User: The target is the iron-sulfur cluster assembly protein CyaY from Burkholderiales.

Target sequence: MTDLEFLNLAELLLRHVEASCDRFNDETDADIDAQRAGGMVTLSFANGSQIVLNQQKPLHEMWLAAKSGGYHFKWQEGAWTDTKGQGEMLQILSREASAQSGLSLAF

Starting nanobody, numbered sequentially: QVQLVETGGGLVQPGGSLRLSCTASGFTSSIKFMTWYRQAPGKQRELVAVIYVKTNLANYTDSVRGRFTISRDNTKNMVYLQMNSLKPEDTAVYYCNVTNSGSWGQGTQVTVSS

The two are predicted to dock like this:
Amino acid sequence: MTDLEFLNLAELLLRHVEASCDRFNDETDADIDAQRAGGMVTLSFANGSQIVLNQQKPLHEMWLAAKSGGYHFKWQEGAWTDTKGQGEMLQILSREASAQSGLSLAF
Amino acid sequence: QVQLVETGGGLVQPGGSLRLSCTASGFTSSIKFMTWYRQAPGKQRELVAVIYVKTNLANYTDSVRGRFTISRDNTKNMVYLQMNSLKPEDTAVYYCNVTNSGSWGQGTQVTVSS
């Protein structure tokens, strides 16, 4: 995987996350504040908790920090897959955001 | 098991167009994103395009940006690749993939030659 391929995939993922939060705010009472800073998106929930997603270009990884802990993902076989085998990135993000919002959210 | 079937490849002259189709079946969970890859003779498989299902956000490798368009059918589990202004360097076997499938189809051959 080249740096350019990584950055394109990472940028697309971060845009998808931002757009999904807009959709949740339109369709539910989630009221998620998504703030973008370059290669990082911070989700702030009504209960004051956060989820942070950021790119790690030197490793070609996407990192996710949630209330439950931290996760690292590599692009493998068409998916952002947790390096410890805990699942696919959007699955994990959906689980953590649902827990922190108290709603059923699917990214 | 997820099954992926790519169709629509063929022989075309430089500057021509082709539309590839991919049908995905046998999945047990919702598809979150779909991709197109290609593999030219003697080269590694490379990403061409990706689309996220729920947002319809798409991106492309630089060599095809502005010429290729990934899209999907909202009522079917199908993804398309519209390929315009084809060049000899686009000659490859094209493959689709879906979220966490772990599988590849046989692909569809695209040959751009005068």
């Amino acid at each position: 995987m080249t740096d350019l391929e990584f950055l394109n995939l990472a940028e697309l993922l971060l845009r998808h996350v931002e757009a999904s939060c807009d959709r949740f705010n339109d369709e539910t009472d989630a009221d998620i504040d998504a703030q973008r800073a370059g290669g990082m998106v911070t989700l702030s929930f009504a209960n004051g908790s956060q989820i942070v997603l950021n790119q790690q270009k030197p490793l070609h990884e996407m990192w996710l920090a949630a209330k439950s802990g931290g996760y690292h993902f590599k692009w493998q076989e068409g998916a952002w897959t947790d390096t410890k085998g805990q699942g696919e990135m959007l699955q994990i993000l959906s689980r953590e955001a649902s827990a922190q919002s108290g709603l059923s959210l699917a990214f | 098991q997820v099954q992926l079937v790519e169709t629509g490849g063929g022989l075309v002259q430089p500057g021509g167009s082709l539309r590839l189709s991919c049908t995905a079946s046998g999945f047990t969970s919702s598809i979150k994103f779909m991709t197109w890859y290609r593999q030219a003779p003697g080269k590694q498989r490379e990403l061409v395009a990706v689309i996220y299902v729920k947002t319809n956000l798409a991106n492309y490798t630089d060599s095809v940006r502005g010429r290729f368009t990934i899209s999907r059918d909202n009522t079917k589990n199908m993804v398309y690749l519209q390929m315009n202004s084809l060049k000899p360097e686009d000659t490859a076997v094209y493959y689709c993939n879906v979220t966490n499938s772990g599988s590849w189809g046989q692909g569809t051959q695209v040959t751009v030659s005068s």

Reply: All structures and binding outcomes here are computational predictions, and none has been measured.

User: The first candidate makes the change K54->I in the binder's CDR2. What happens?

Reply: Predicted binding is essentially unchanged. K54 lies against R23 on a target helix, and I54 does the same. Removing a positive charge beside an arginine might seem helpful, but a hydrophobic replacement brings no evident benefit. The starting sequence remains the working design.

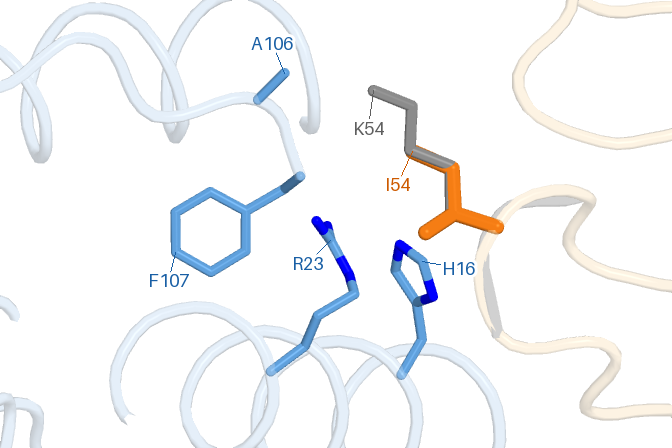
K54->I near target H16 and R23, with the old side chain gray, the new one orange and target residues blue. Dashes in these pictures mark polar contacts in a single prediction; only those that persist from model to model count as bonds in the text.

User: What about N59->M, also in CDR2?

Reply: That is a predicted gain, and M59 enters the working design. N59 hydrogen-bonds to the backbone of target N8 and touches L12. Methionine gives up that bond but rests against N8, L9 and L12, while binder V50 picks up target W75. A flexible, nonpolar chain probably suits this leucine-rich helix face better than an amide does.

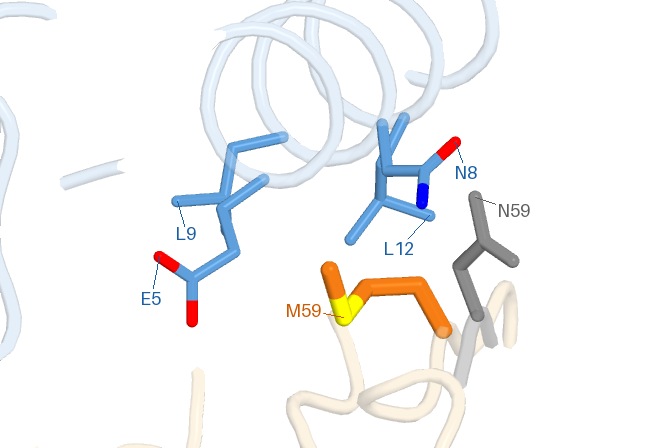
N59->M with target N8, L9 and L12.

User: Suppose CDR2 takes V50->T and Y52->R together.

Reply: The predicted loss is large, and no reliable complex emerges. In the working design, V50 touches target L12 and W75, and Y52 sits among L12, L13, H16 and L90. Putting a hydroxyl and a charge into this mostly hydrophobic patch is probably costly, though their separate effects are unknown.

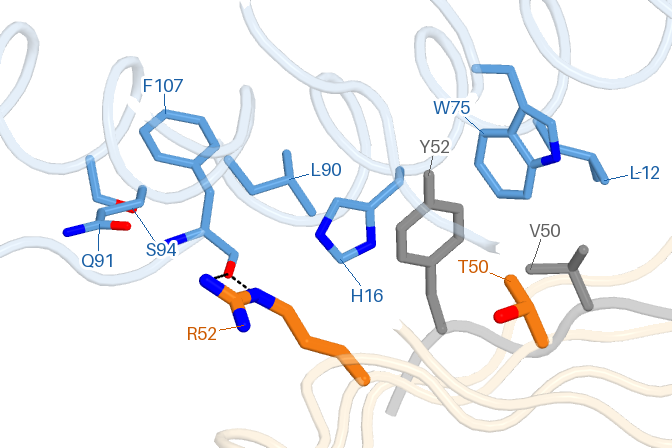
V50->T and Y52->R with target L12, H16, W75 and L90.

User: How does T55->R fare in that loop?

Reply: It brings a large predicted loss. T55 hydrogen-bonds to target H16 and fits against both H16 and A19. With arginine the binder cannot be placed with confidence, so there are no new contacts to read. A long, charged chain may not fit so close to the helix.

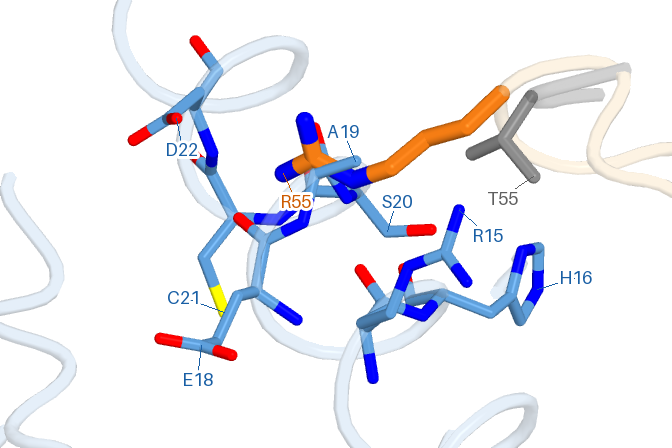
T55->R with target R15, H16 and A19.

User: And N100->Y, in CDR3?

Reply: There is no appreciable predicted change. N100 only grazes E88 in a target loop. Tyrosine makes fuller contact with it, but that added surface seems to count for little, and N100 stays.

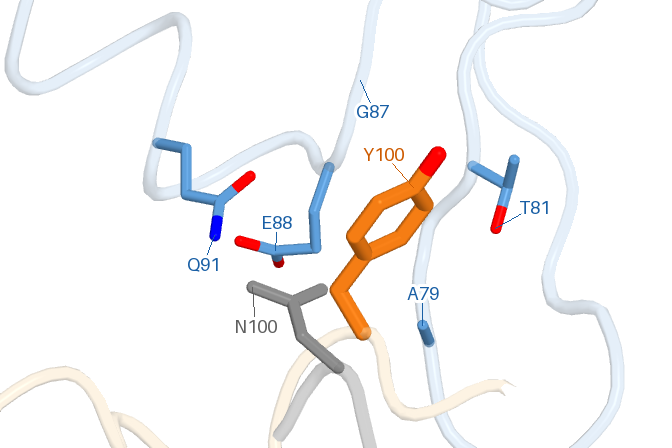
N100->Y with target A79, E88 and Q91.

User: What does T55->N do?

Reply: Again the predicted loss is large, with no trustworthy binding position. Asparagine is fairly small and can form hydrogen bonds, so excess length cannot be the whole explanation at this site. Threonine's branched shape, pairing a hydroxyl with a methyl group, may be what fits target H16 and A19.

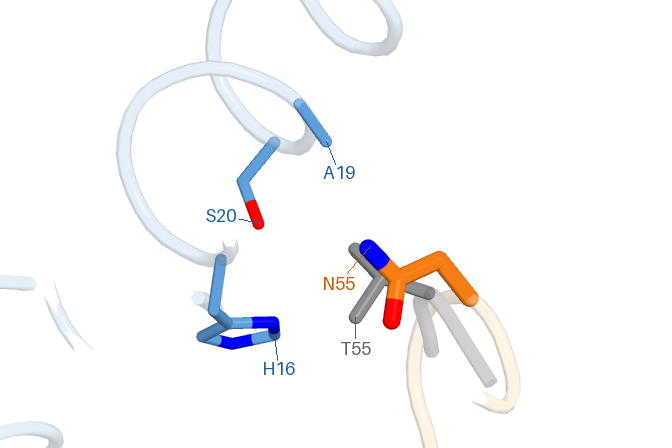
T55->N with target H16, A19 and S20.

User: How about N100->K?

Reply: Predicted binding holds level. Lysine reaches further than asparagine, lying along target E88 and hydrogen-bonding to Q91. Such exposed polar contacts compete with water, which may be why they add nothing noticeable. The working design keeps N100.

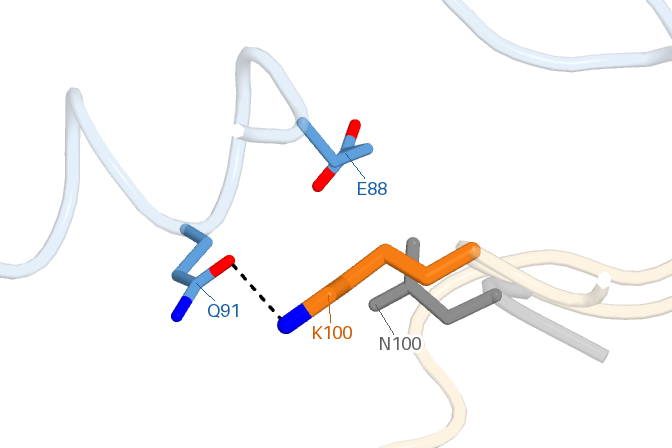
N100->K with target E88 and Q91.

User: What if L57->Y and M59->Y put aromatic rings into CDR2?

Reply: The pair gives a predicted loss. Y57 keeps leucine's contacts with target R15 and H16 and extends to A19, which binder T55 no longer touches. Y59 meets N8, L9 and L12, just as methionine does. The rings may disturb the loop's fit along the helix, but neither can be blamed individually.

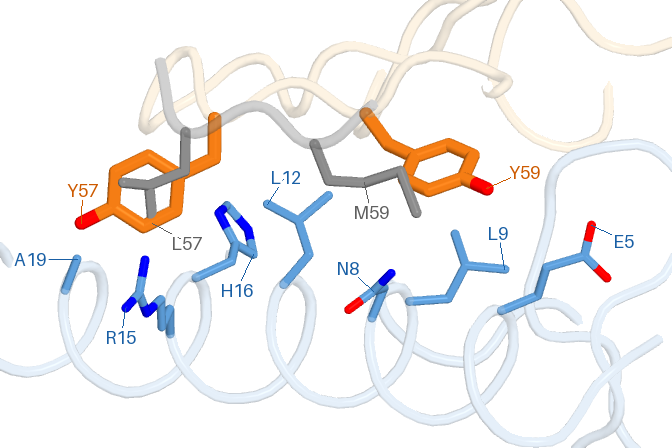
L57->Y and M59->Y with target L9, L12, R15, H16 and A19.

User: And the neighboring changes A58->M and M59->V?

Reply: Together they cause a large predicted loss. Position 58 hardly reaches target L12 with either side chain. V59 still touches N8 and L12 but falls short of L9. That suggests reach matters at 59 as well as hydrophobicity, although M58 could contribute too.

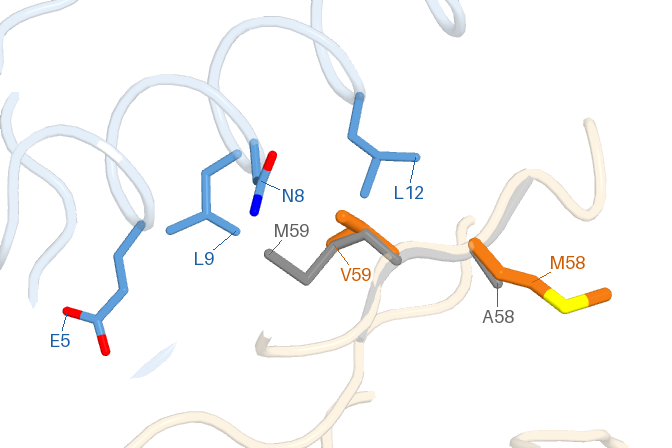
A58->M and M59->V with target N8, L9 and L12.

User: What comes of T55->K?

Reply: A large predicted loss, once more without a dependable model of the complex. Lysine, arginine and asparagine all lack threonine's compact branching and the placement of its hydroxyl. The likeliest reading is that the spot beside target H16 and A19 demands a particular geometry.

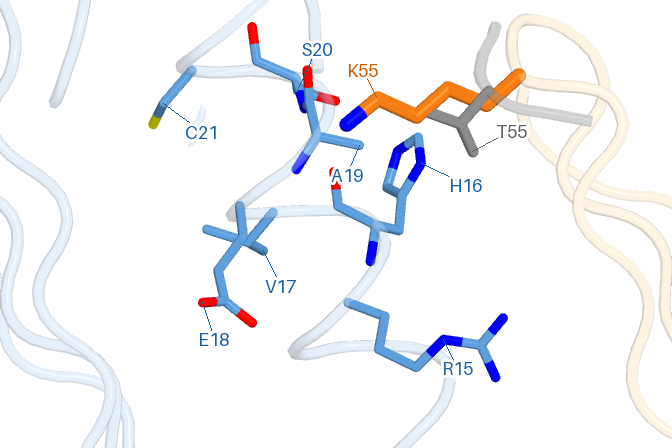
T55->K with target R15, H16 and A19.

User: This candidate combines K32->R in CDR1 with K54->D in CDR2. How does it compare?

Reply: It shows a predicted gain, and both changes join M59 in the working design. R32 keeps lysine's contact with target L90 and adds a hydrogen bond to the backbone of F107. D54 forms a salt bridge with R23, replacing like charges with opposite ones. That could supply what isoleucine cannot, but the credit belongs to the pair.

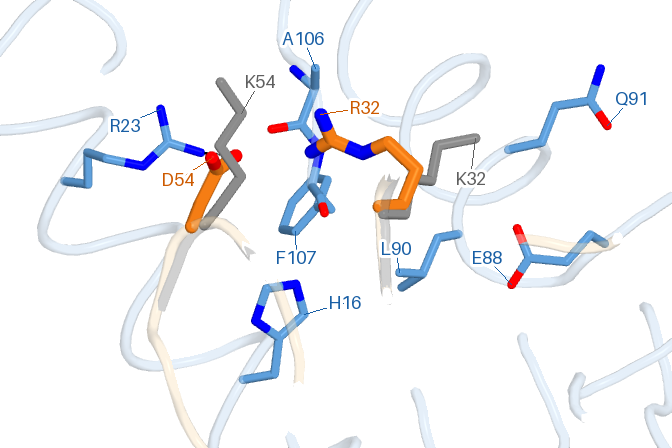
K32->R and K54->D with target R23, L90 and F107.

User: From there, what about A58->T with M59->N?

Reply: The outcome is a large predicted loss. T58, like alanine, only brushes target L12. N59 recovers its hydrogen bond to the N8 backbone but gives up methionine's packing against N8 and L9, and binder V50 loses W75. New contacts from the binder to Q91, E88 and E77 apparently cannot compensate.

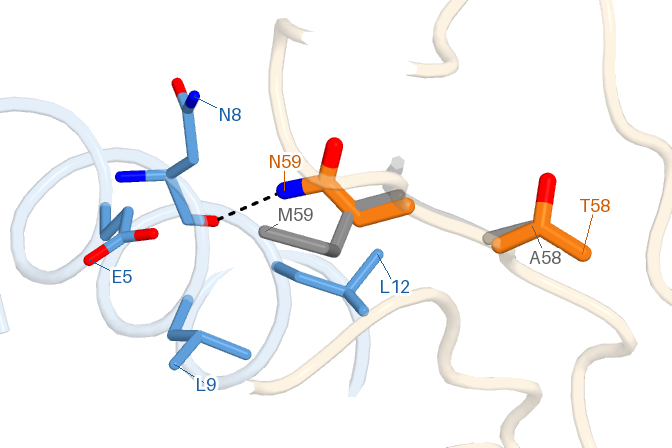
A58->T and M59->N with target N8, L9 and L12.

User: How do F33->Q in CDR1 and L57->S in CDR2 perform?

Reply: Predicted binding is about the same, so neither is kept. F33 touches target A79 and E88, whereas Q33 keeps A79 and hydrogen-bonds to the G78 backbone. S57 largely abandons leucine's packing on R15 and H16, while the backbone of binder A58 gains a hydrogen bond to R15. Both changes may be harmless, or their effects may cancel.

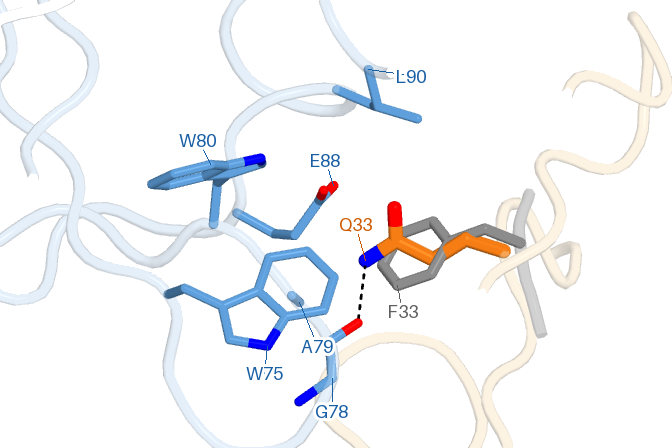
F33->Q with target W75, G78, A79 and E88.

User: What if N100->G removes that side chain altogether?

Reply: It makes no real difference to the prediction. The contact with target E88 disappears, and glycine only skims A79. With tyrosine and lysine also neutral, this position seems to contribute little. N100 remains.

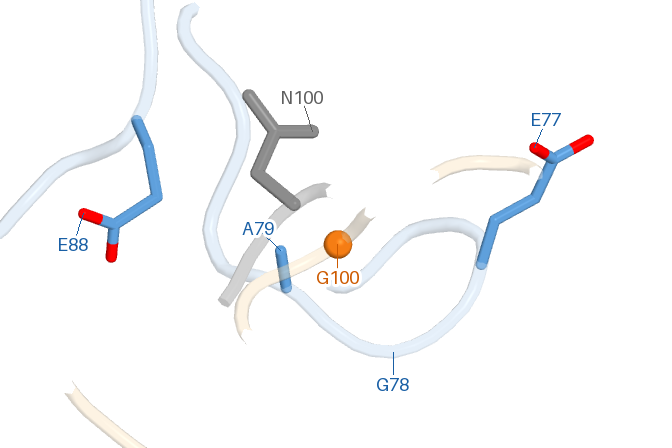
N100->G with target A79 and E88.

User: And M59->N on its own?

Reply: This reversal alone produces a large predicted loss. Asparagine again trades packing on target N8 and L9 for a backbone hydrogen bond, and binder V50 loses both L12 and W75. So A58->T is not needed to explain the earlier drop. Methionine appears to support its neighbor's packing as well as providing its own.

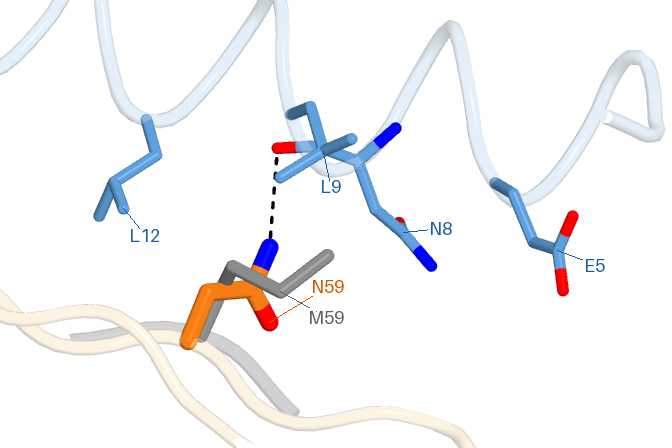
M59->N with target N8, L9 and L12.

User: What happens with R32->K and T35->Y in CDR1?

Reply: They lead to a large predicted loss. K32 retains the hydrogen bond to the target's F107 backbone but leaves L90. T35 rests on W75, whereas Y35 instead touches G78 and bonds to the E77 backbone. Binder Y37 also loses G78, and F33 loses E88. Since earlier designs accommodate K32, crowding by tyrosine is the likelier cause, though it is not tested alone.

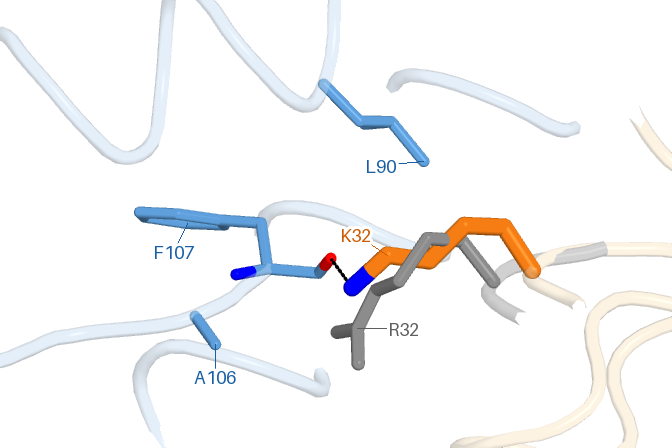
R32->K with target L90, A106 and F107.

User: How does F33->V do in the same loop?

Reply: It yields a predicted gain and becomes part of the working design. Valine keeps phenylalanine's contact with target A79 and lets go of E88. Meanwhile binder T35 gains G78, T99 gains E88, and framework W104 gains E77. The smaller side chain may let the surrounding residues settle closer to the target.

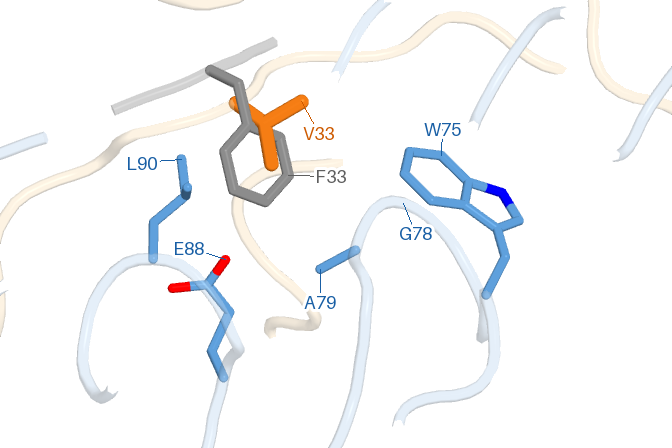
F33->V with target G78, A79 and E88.

User: What about L57->T in CDR2 with N100->H in CDR3?

Reply: That combination is a predicted loss. T57 makes only glancing contact with target R15 and H16, where leucine packs, while H100 meets E88 more fully than asparagine does. The tolerance at 100 points toward position 57. However, serine there is neutral alongside F33->Q, so the contacts do not settle the cause.

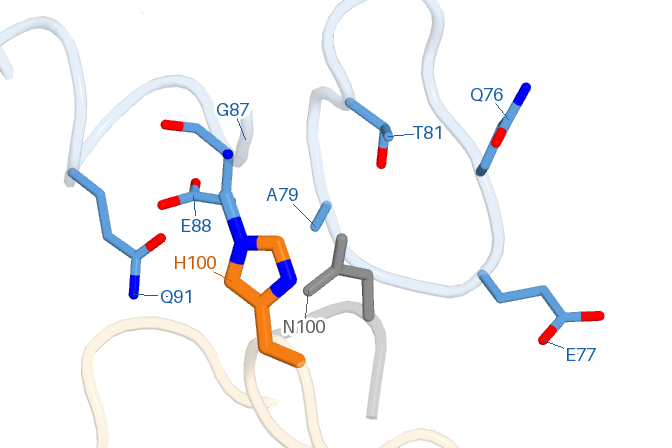
N100->H with target A79, E88 and Q91.

User: And R32->Y in CDR1?

Reply: The prediction stays about level, so R32 is retained. In the working design, arginine now touches only target L90. Tyrosine spreads across E88, L90, Q91 and F107, and binder W104 gains a hydrogen bond to E77. The contacts do not explain why this broader coverage brings no benefit.

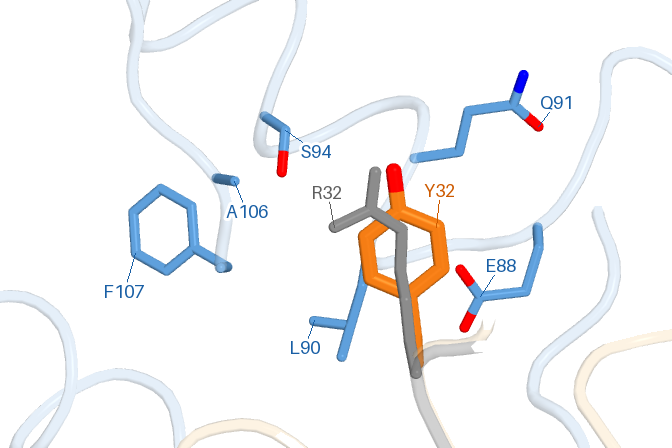
R32->Y with target E88, L90, Q91 and F107.

User: Which design comes out best overall, and what does this target want from a binder?

Reply: The best carries K32->R, F33->V, K54->D and N59->M. It has a confidently modelled interface and a large predicted gain over the start.

Final sequence: QVQLVETGGGLVQPGGSLRLSCTASGFTSSIRVMTWYRQAPGKQRELVAVIYVDTNLAMYTDSVRGRFTISRDNTKNMVYLQMNSLKPEDTAVYYCNVTNSGSWGQGTQVTVSS

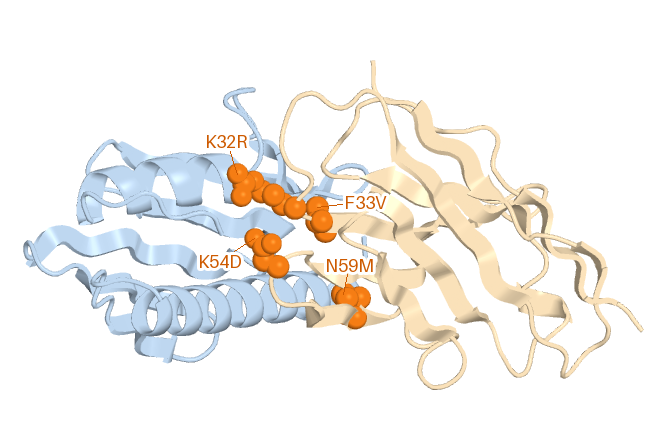
The whole final complex, with the target pale blue, the binder pale orange and side chains that differ from the start as orange spheres.

The predictions favor hydrophobic coverage of the target helix bearing L9, L12 and L13, supplied by binder L47, V50, Y52 and M59. The evidence is clearest at 59, where long, flexible methionine outperforms asparagine. Further along that helix, they favor threonine at 55 against H16 and A19, with L57 beside R15 and H16. D54 offers an opposite charge to R23, although its gain comes jointly with R32, which sits on L90.

Around target W75 to A79, they favor compact side chains at binder 33 and 35, alongside framework Y37, which hydrogen-bonds to W75 and the G78 backbone. Position 100 tolerates very different residues, and 32 accepts tyrosine as well as arginine.

The predictions argue against replacing T55 with arginine, lysine or asparagine, and against returning to N59. From paired changes, they also caution against making 50 and 52 more polar, shortening 59, or adding bulky rings at 35, 57 and 59. Extra contacts or hydrogen bonds alone do not reliably improve predicted binding to this surface.